User: The target is aminoglycoside N(6')-acetyltransferase type 1.

Target sequence: MSIVKADASNLKEWVQLSAKLFTDESFDELYKAYADFLITQKEIGFLYRRNNRSVAFINVSIRHDYVNGTDTSPVVFIEALYVLPQYRQQGIARELLSQAEQFAKESGVAQLASDCLLQNTNSELFHKSCGFEEKERVICFVKNVNRGFGLSESDE

Starting minibinder: MAIFRSRFGSLRMRAAHIALDDFARATGRTFEDLFGSDDDSALDEFLATADSDSERLAARRVFRYLRRQYRRRYLYRR

Co-folded model of the target and the binder:
């Protein structure tokens, strides 16, 4: 068993792994935010260790009853889950999810909640295989509206 | 697989979510108090806590999103 809670001693490893998932954020911004999580405890990280290094992580938070699909408050919400490519398909993600479930139990929270993009079929199947019940799907539509010629010439 | 982040998981949006939680606690408001009203007074007050235009934009987006989710669950169910 090699799951450890993120703390000051492993903060860099936590950020290094997280940067592989949050590729649209700079390393320095992630480091600053994650250091603040250690102080505020607004997000809690758990790191999976193998071969003397961290190879996966899960981030959880406690959220109030505005989370879609839940009927208790607060709930524990899974903010992120990532496993290095060479360690996938070995049950590591399921072990990390079990750790998040234990965190929820220790926090006195009855529900664990998560979401994913509609197109992320692998995440959908993973959640269902771990006992999550699907509550909602959302399809969003956008139409860009150009200011074209021919819009009313007389209305100023 | 095992490669997902929350739908609104950017640092700016996570920071805005934390700021809203802090605002609710600091003002003694429940989420019903924040999201159940028909007016924008709570939203305007929350936006006033932002220190920059980018923070204010993120704060508005988080508040509006969570208000929509609250109303779908508790006020506009069908």
């Amino acid at each position: 068993m090699s799951i450890v809670k993120a703390d000051a001693s492993n903060l860099k490893e936590w950020v290094q792994l997280s940067a592989k998932l949050f590729t649209d954020e700079s390393f320095d911004e992630l480091y600053k935010a994650y250091a603040d999580f250690l102080i505020t405890q607004k997000e809690i990280g758990f790191l999976y260790r193998r071969n003397n290094r961290s190879v996966a992580f899960i981030n959880v938070s406690i959220r109030h009853d505005y989370v879609n699909g839940t009927d208790t408050s607060p709930v524990v919400f899974i903010e992120a889950l990532y496993v290095l490519p060479q360690y996938r398909q070995q049950g590591i993600a399921r072990e990390l999810l079990s750790q998040a479930e234990q965190f929820a139990k220790e926090s006195g929270v009855a529900q664990l909640a998560s979401d994913c993009l509609l197109q992320n079929t692998n995440s959908e199947l993973f959640h269902k295989s771990c006992g999550f019940e699907e509550k909602e799907r959302v399809i969003c539509f956008v139409k860009n509206v150009n200011r074209g010629f021919g819009l009313s010439e007389s209305d100023e | 697989m095992a490669i997902f982040r929350s739908r609104f998981g950017s640092l700016r949006m996570r920071a805005a979510h934390i700021a809203l939680d802090d605002f609710a606690r600091a003002t003694g408001r429940t989420f019903e108090d924040l999201f159940g009203s028909d007016d924008d007074s709570a939203l305007d007050e929350f936006l006033a806590t932002a220190d920059s235009d980018s923070e204010r934009l993120a704060a508005r987006r988080v508040f509006r999103y969570l208000r929509r989710q609250y109303r779908r669950r508790y006020l506009y169910r069908r």

All structures and binding effects here are predicted from modelled interfaces, not measured.

Would F to V at position 4 plus R to A at 25 make the binder hold on more firmly?

Expert: Yes, more firmly, the predictions say. The starting design has no reliable placement. Now binder V4 nestles against target I78, A80, L81 and H127 and pairs backbones with L81, while A25 makes no lasting contact. Valine suits strand pairing, though either substitution could be responsible. This candidate becomes the reference.

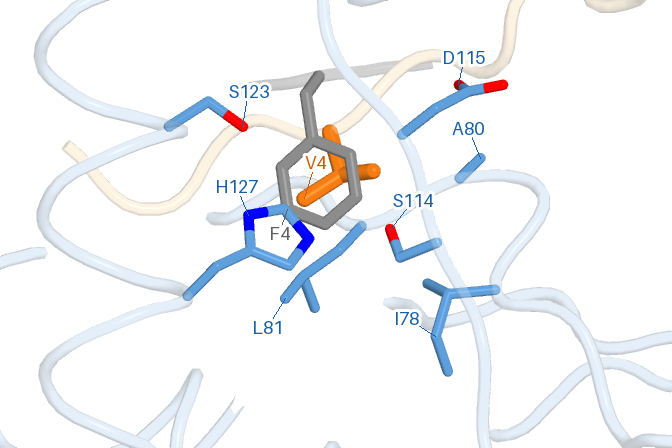
F to V at 4 near target I78, A80, L81 and H127, with the old side chain gray, the new orange and target residues blue. The close-ups each come from a single predicted structure, whose polar contacts are dashed; a bond that most other predictions lack is treated as absent in the text.

User: Estimate the effect of Y to F at position 65.

Expert: It likely maintains binding. Binder Y65 only grazes target N68 and F65 has no stable contact, so the hydroxyl seems dispensable. The reference stays.

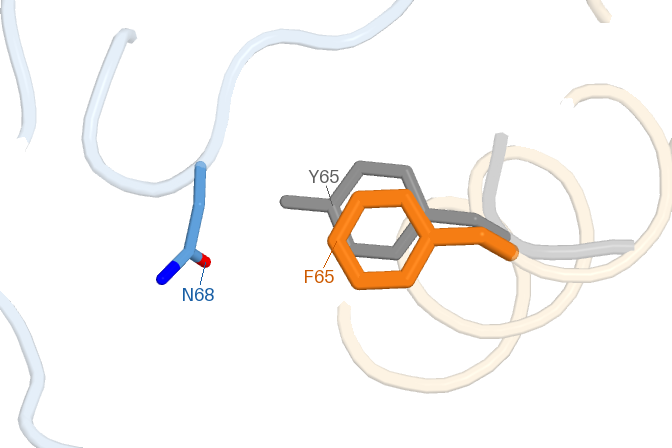
Y to F at 65 beside target N68.

User: Is binding preserved with A to E at position 2, R to T at 7, H to R at 17 and I to H at 18?

Expert: Preserved and improved, by prediction. Binder E2 pairs backbones with target V83 and rests against R88, and T7 adds a hydrogen bond to target D115. Binder R17 forms a salt bridge with target E79, despite the nearby positive R63, and H18 hydrogen-bonds to target E43. Polar partners plausibly suit these acidic residues. All four substitutions carry forward, sharing the credit.

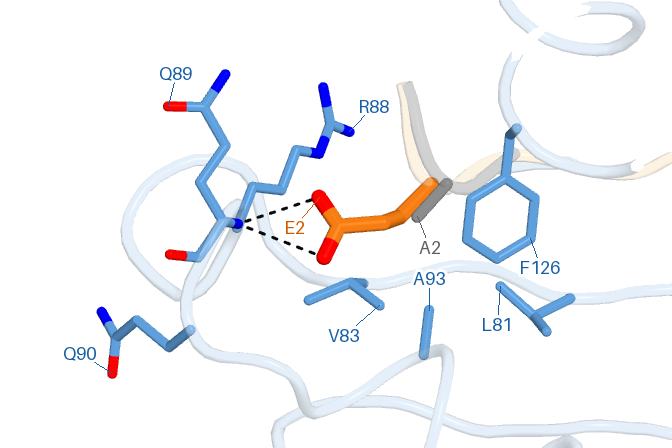
A to E at 2 among target V83, R88, Q89 and A93.

User: Does S to Y at position 6 with R to K at 17 lose affinity?

Expert: Yes, predicted affinity falls. Binder S6 hydrogen-bonds to target E79 through side chain and backbone, whereas Y6 merely leans on it. Binder K17 bridges to target D65 instead of E79. Losing these bonds to E79 may explain the drop.

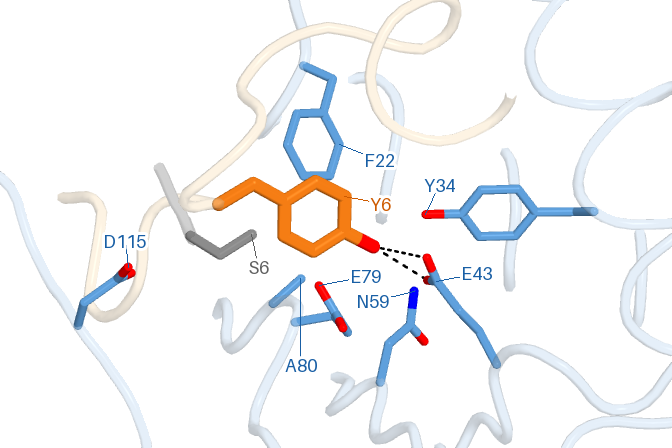
S to Y at 6 near target E79, A80 and D115.

User: I'm planning S to N at position 6, D to Q at 22 and Y to M at 74. What happens?

Expert: Computed binding decreases. Binder N6 abandons target E79 for D115, and Q22 reduces a salt bridge with target K42 to a hydrogen bond. Either could be costly. Binder position 74 has no consistent contact before or after.

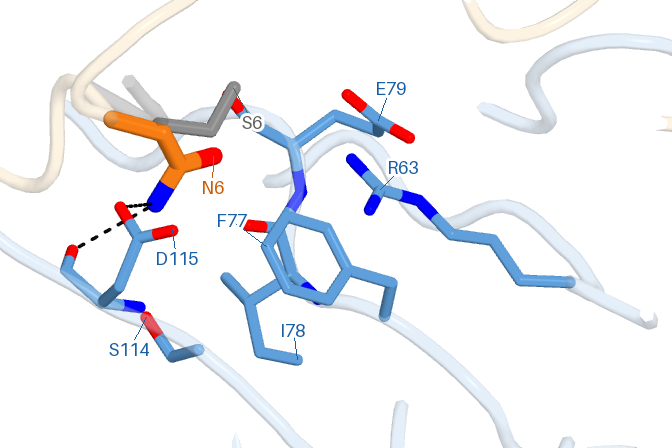
S to N at 6 near target F77, E79 and D115.

User: Good or bad for binding: R to A at position 14 with R to L at 17?

Expert: Bad, as modelled. Binder A14 gives up a hydrogen bond to target Y34 and a salt bridge to E43. Binder L17 touches target R63 and Y66 but cannot bridge to E79. These glutamates appear to want positive partners.

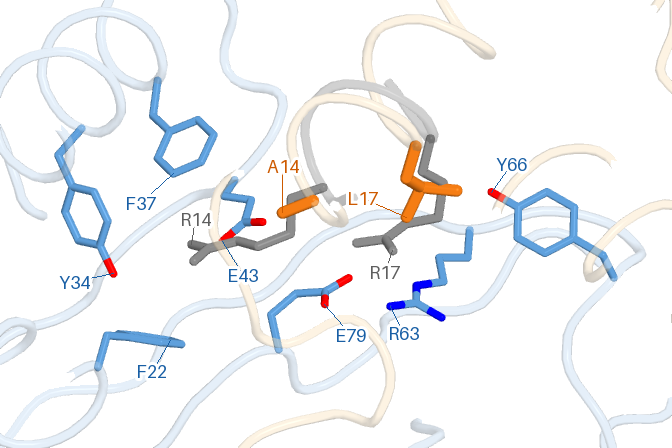
R to A at 14 and R to L at 17 near target Y34, E43, R63 and E79.

User: Would L to F at position 11 give a firmer hold?

Expert: No, a weaker one is predicted. Binder L11 lies against target E25, E29, L30 and A33. The ring reaches Y34 and F37, but the backbone bond to E25 disappears, as do hydrogen bonds from binder S6 to target E79. Its bulk may shift the binder.

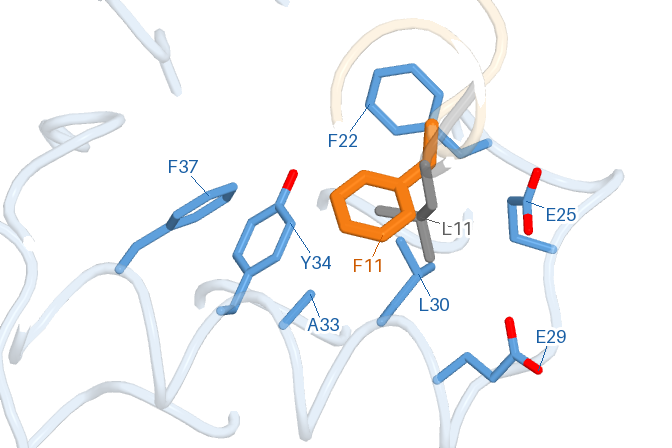
L to F at 11 among target E25, L30, A33, Y34 and F37.

User: Estimate the effect of E to Q at position 2, G to W at 9, R to Y at 14 and L to H at 66.

Expert: They likely impair binding severely. No dependable arrangement remains, so blame cannot be assigned. Removing binder R14's charge beside target E43 is one suspect, and replacing a flexible loop glycine with tryptophan is another.

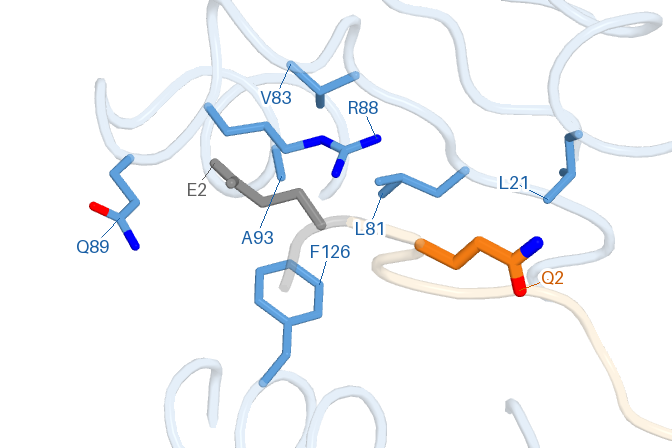
E to Q at 2, laid onto the reference's pose, near target V83, R88 and Q89.

User: Is binding preserved with I to W at position 3 and Q to Y at 69?

Expert: No, it is predicted to decline. Binder W3 keeps target Y82 and reaches L21 and N120, but leaves R88. Binder Y69 spreads over target Y66, V67 and N68, trading a hydrogen bond to N68 for one to V67's backbone. The contacts don't clearly explain the loss.

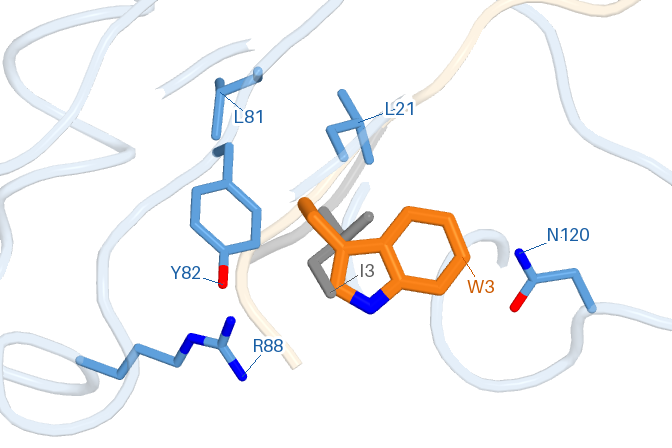
I to W at 3 near target L21, Y82, R88 and N120.

User: Does S to P at position 10 with Y to W at 70 lose affinity?

Expert: Yes, in the model. Binder position 10 only skims the target either way, and W70 sits more fully on target Y66. Proline might strain the loop, but the contacts show no cause.

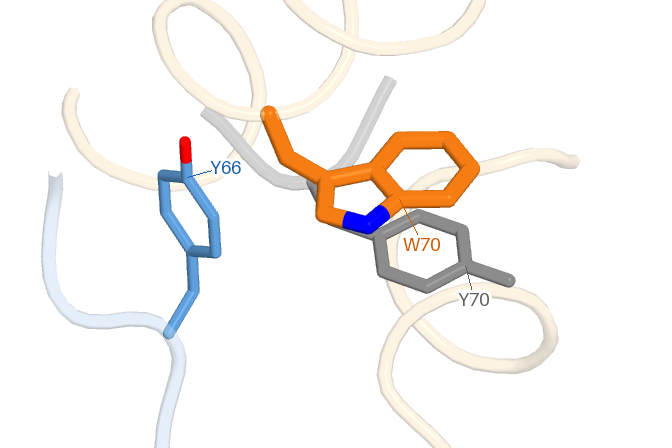
Y to W at 70 beside target Y66.

User: What happens if I introduce S to A at position 6, R to D at 17 and Y to M at 74?

Expert: Predicted binding decreases. Binder A6 keeps its backbone pairing with target E79 but lacks serine's hydroxyl bonds. Binder D17 bridges to target R63 instead of E79 and sits near the similarly negative D65, perhaps a poor exchange. Binder M74 finds no regular partner.

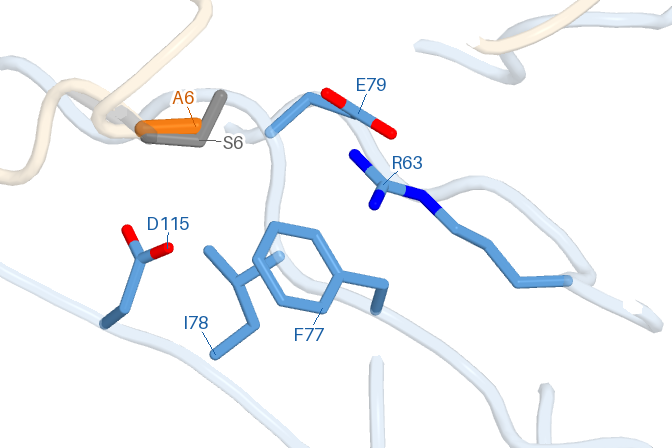
S to A at 6 near target F77 and E79.

User: Good or bad: R to E at position 14?

Expert: Very bad, by prediction: the binder no longer settles reliably on the target. This lone substitution removes the arginine bonded to target Y34 and E43, and presumably sets one negative charge against another.

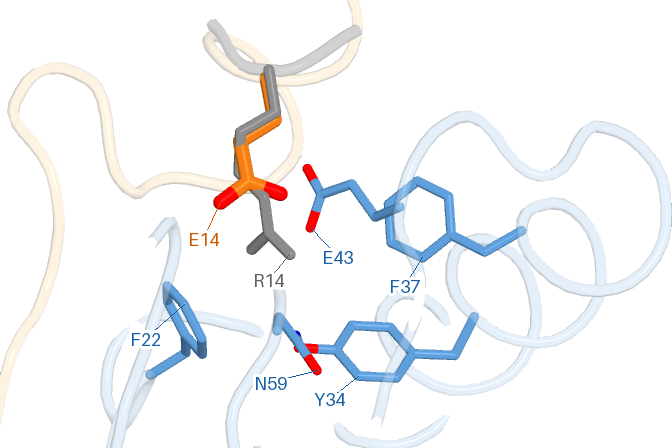
R to E at 14 near target Y34, F37 and E43.

User: Would H to Y at position 18 with Y to F at 74 give a firmer hold?

Expert: Yes, the modelled hold is firmer. Binder Y18 retains the contact with target K42 and the hydrogen bond to E43 while reaching F37 and S61. Binder F74 now meets target Y66. Added aromatic packing at either site may help, and both substitutions enter the reference.

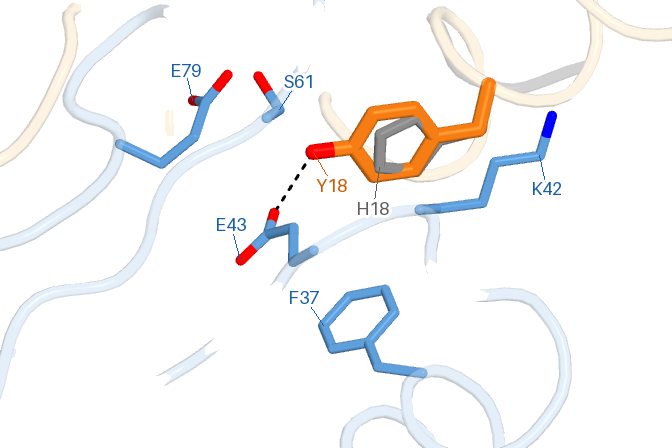
H to Y at 18 among target F37, K42, E43 and S61.

User: Estimate the effect of L to V at position 66.

Expert: It likely improves binding. Binder L66 touches target D65, and V66 reaches target Y66 too. Binder Q69 and R73 gain hydrogen bonds to target Y66 and T70, suggesting that the smaller side chain lets their helix seat better. V66 is kept.

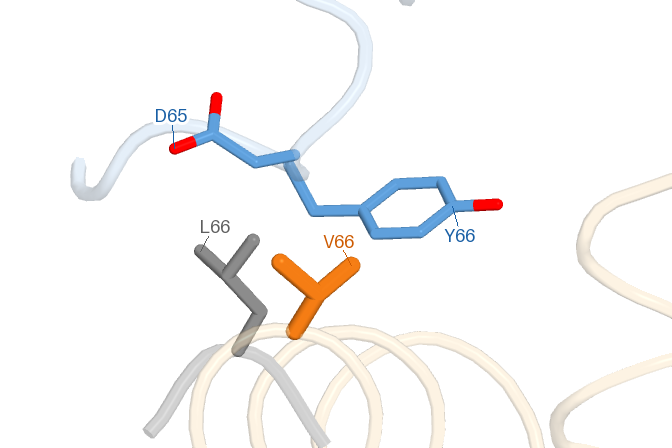
L to V at 66 beside target D65 and Y66.

User: Is binding preserved with S to W at position 6?

Expert: No, predicted binding is reduced. Binder W6 loses serine's hold on target F77 and E79, and binder E2 detaches from target V83 and R88. Tryptophan seems too bulky to let this stretch lie along the target's strand.

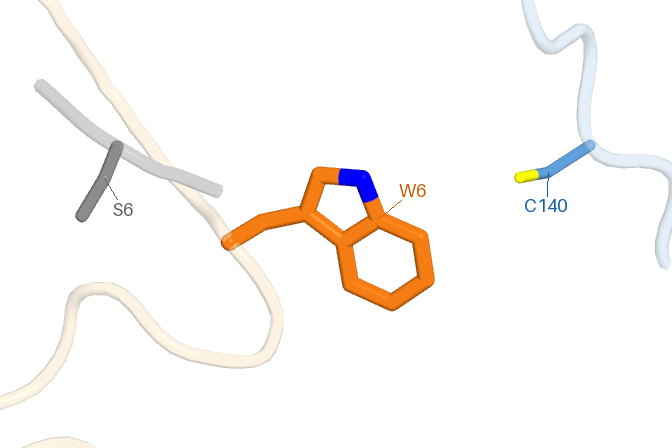
S to W at 6, with the old binder laid onto the new pose and target C140 shown.

User: Does Y to H at position 18 with D to S at 21 and F to H at 31 lose affinity?

Expert: No, it gains predicted affinity. Binder H18 gives up target F37 and S61 but still bonds to E43. Where binder D21 hardly engaged, S21 hydrogen-bonds to target I62 and H64, and binder H31 adds bonds to target H64 and S73. These may outweigh the lost packing, though no substitution is isolated. All three carry forward.

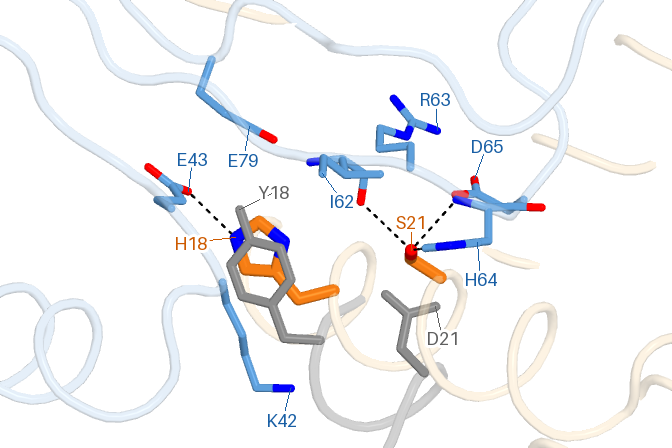
Y to H at 18 and D to S at 21 near target K42, E43, I62 and H64.

User: Which design is best, and what does this target want?

Expert: That candidate is best, with a confidently modelled interface and far better predicted binding than the start.

Final sequence: MEIVRSTFGSLRMRAARHALSDFAAATGRTHEDLFGSDDDSALDEFLATADSDSERLAARRVFRYVRRQYRRRFLYRR

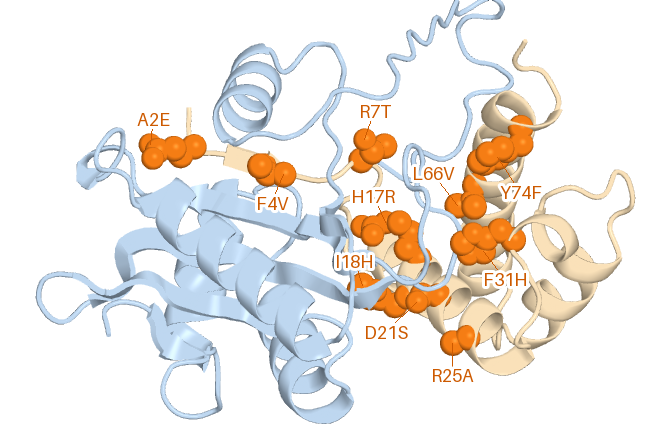
The final complex, with the target pale blue, the binder pale orange and side chains changed from the start as orange spheres.

The predictions favor backbone pairing from binder E2, V4 and S6 to target V83, L81 and E79, with a compact serine at 6 and threonine at 7 bonding to target D115. The binder's first helix does best with leucine at 11, arginines at 14 and 17 facing target E43 and E79, histidine or tyrosine at 18, and aspartate at 22 facing target K42. The target loop around H64 and Y66 appears to welcome hydrogen bonds from binder S21 and H31 and nonpolar packing from binder V66 and F74.

Above all, avoid a negative charge at binder position 14, then bulky rings at 6 and 11. Preferences at 2, 4, 7, 17, 18, 21, 22, 31 and 74 are less certain, because those positions only change alongside others.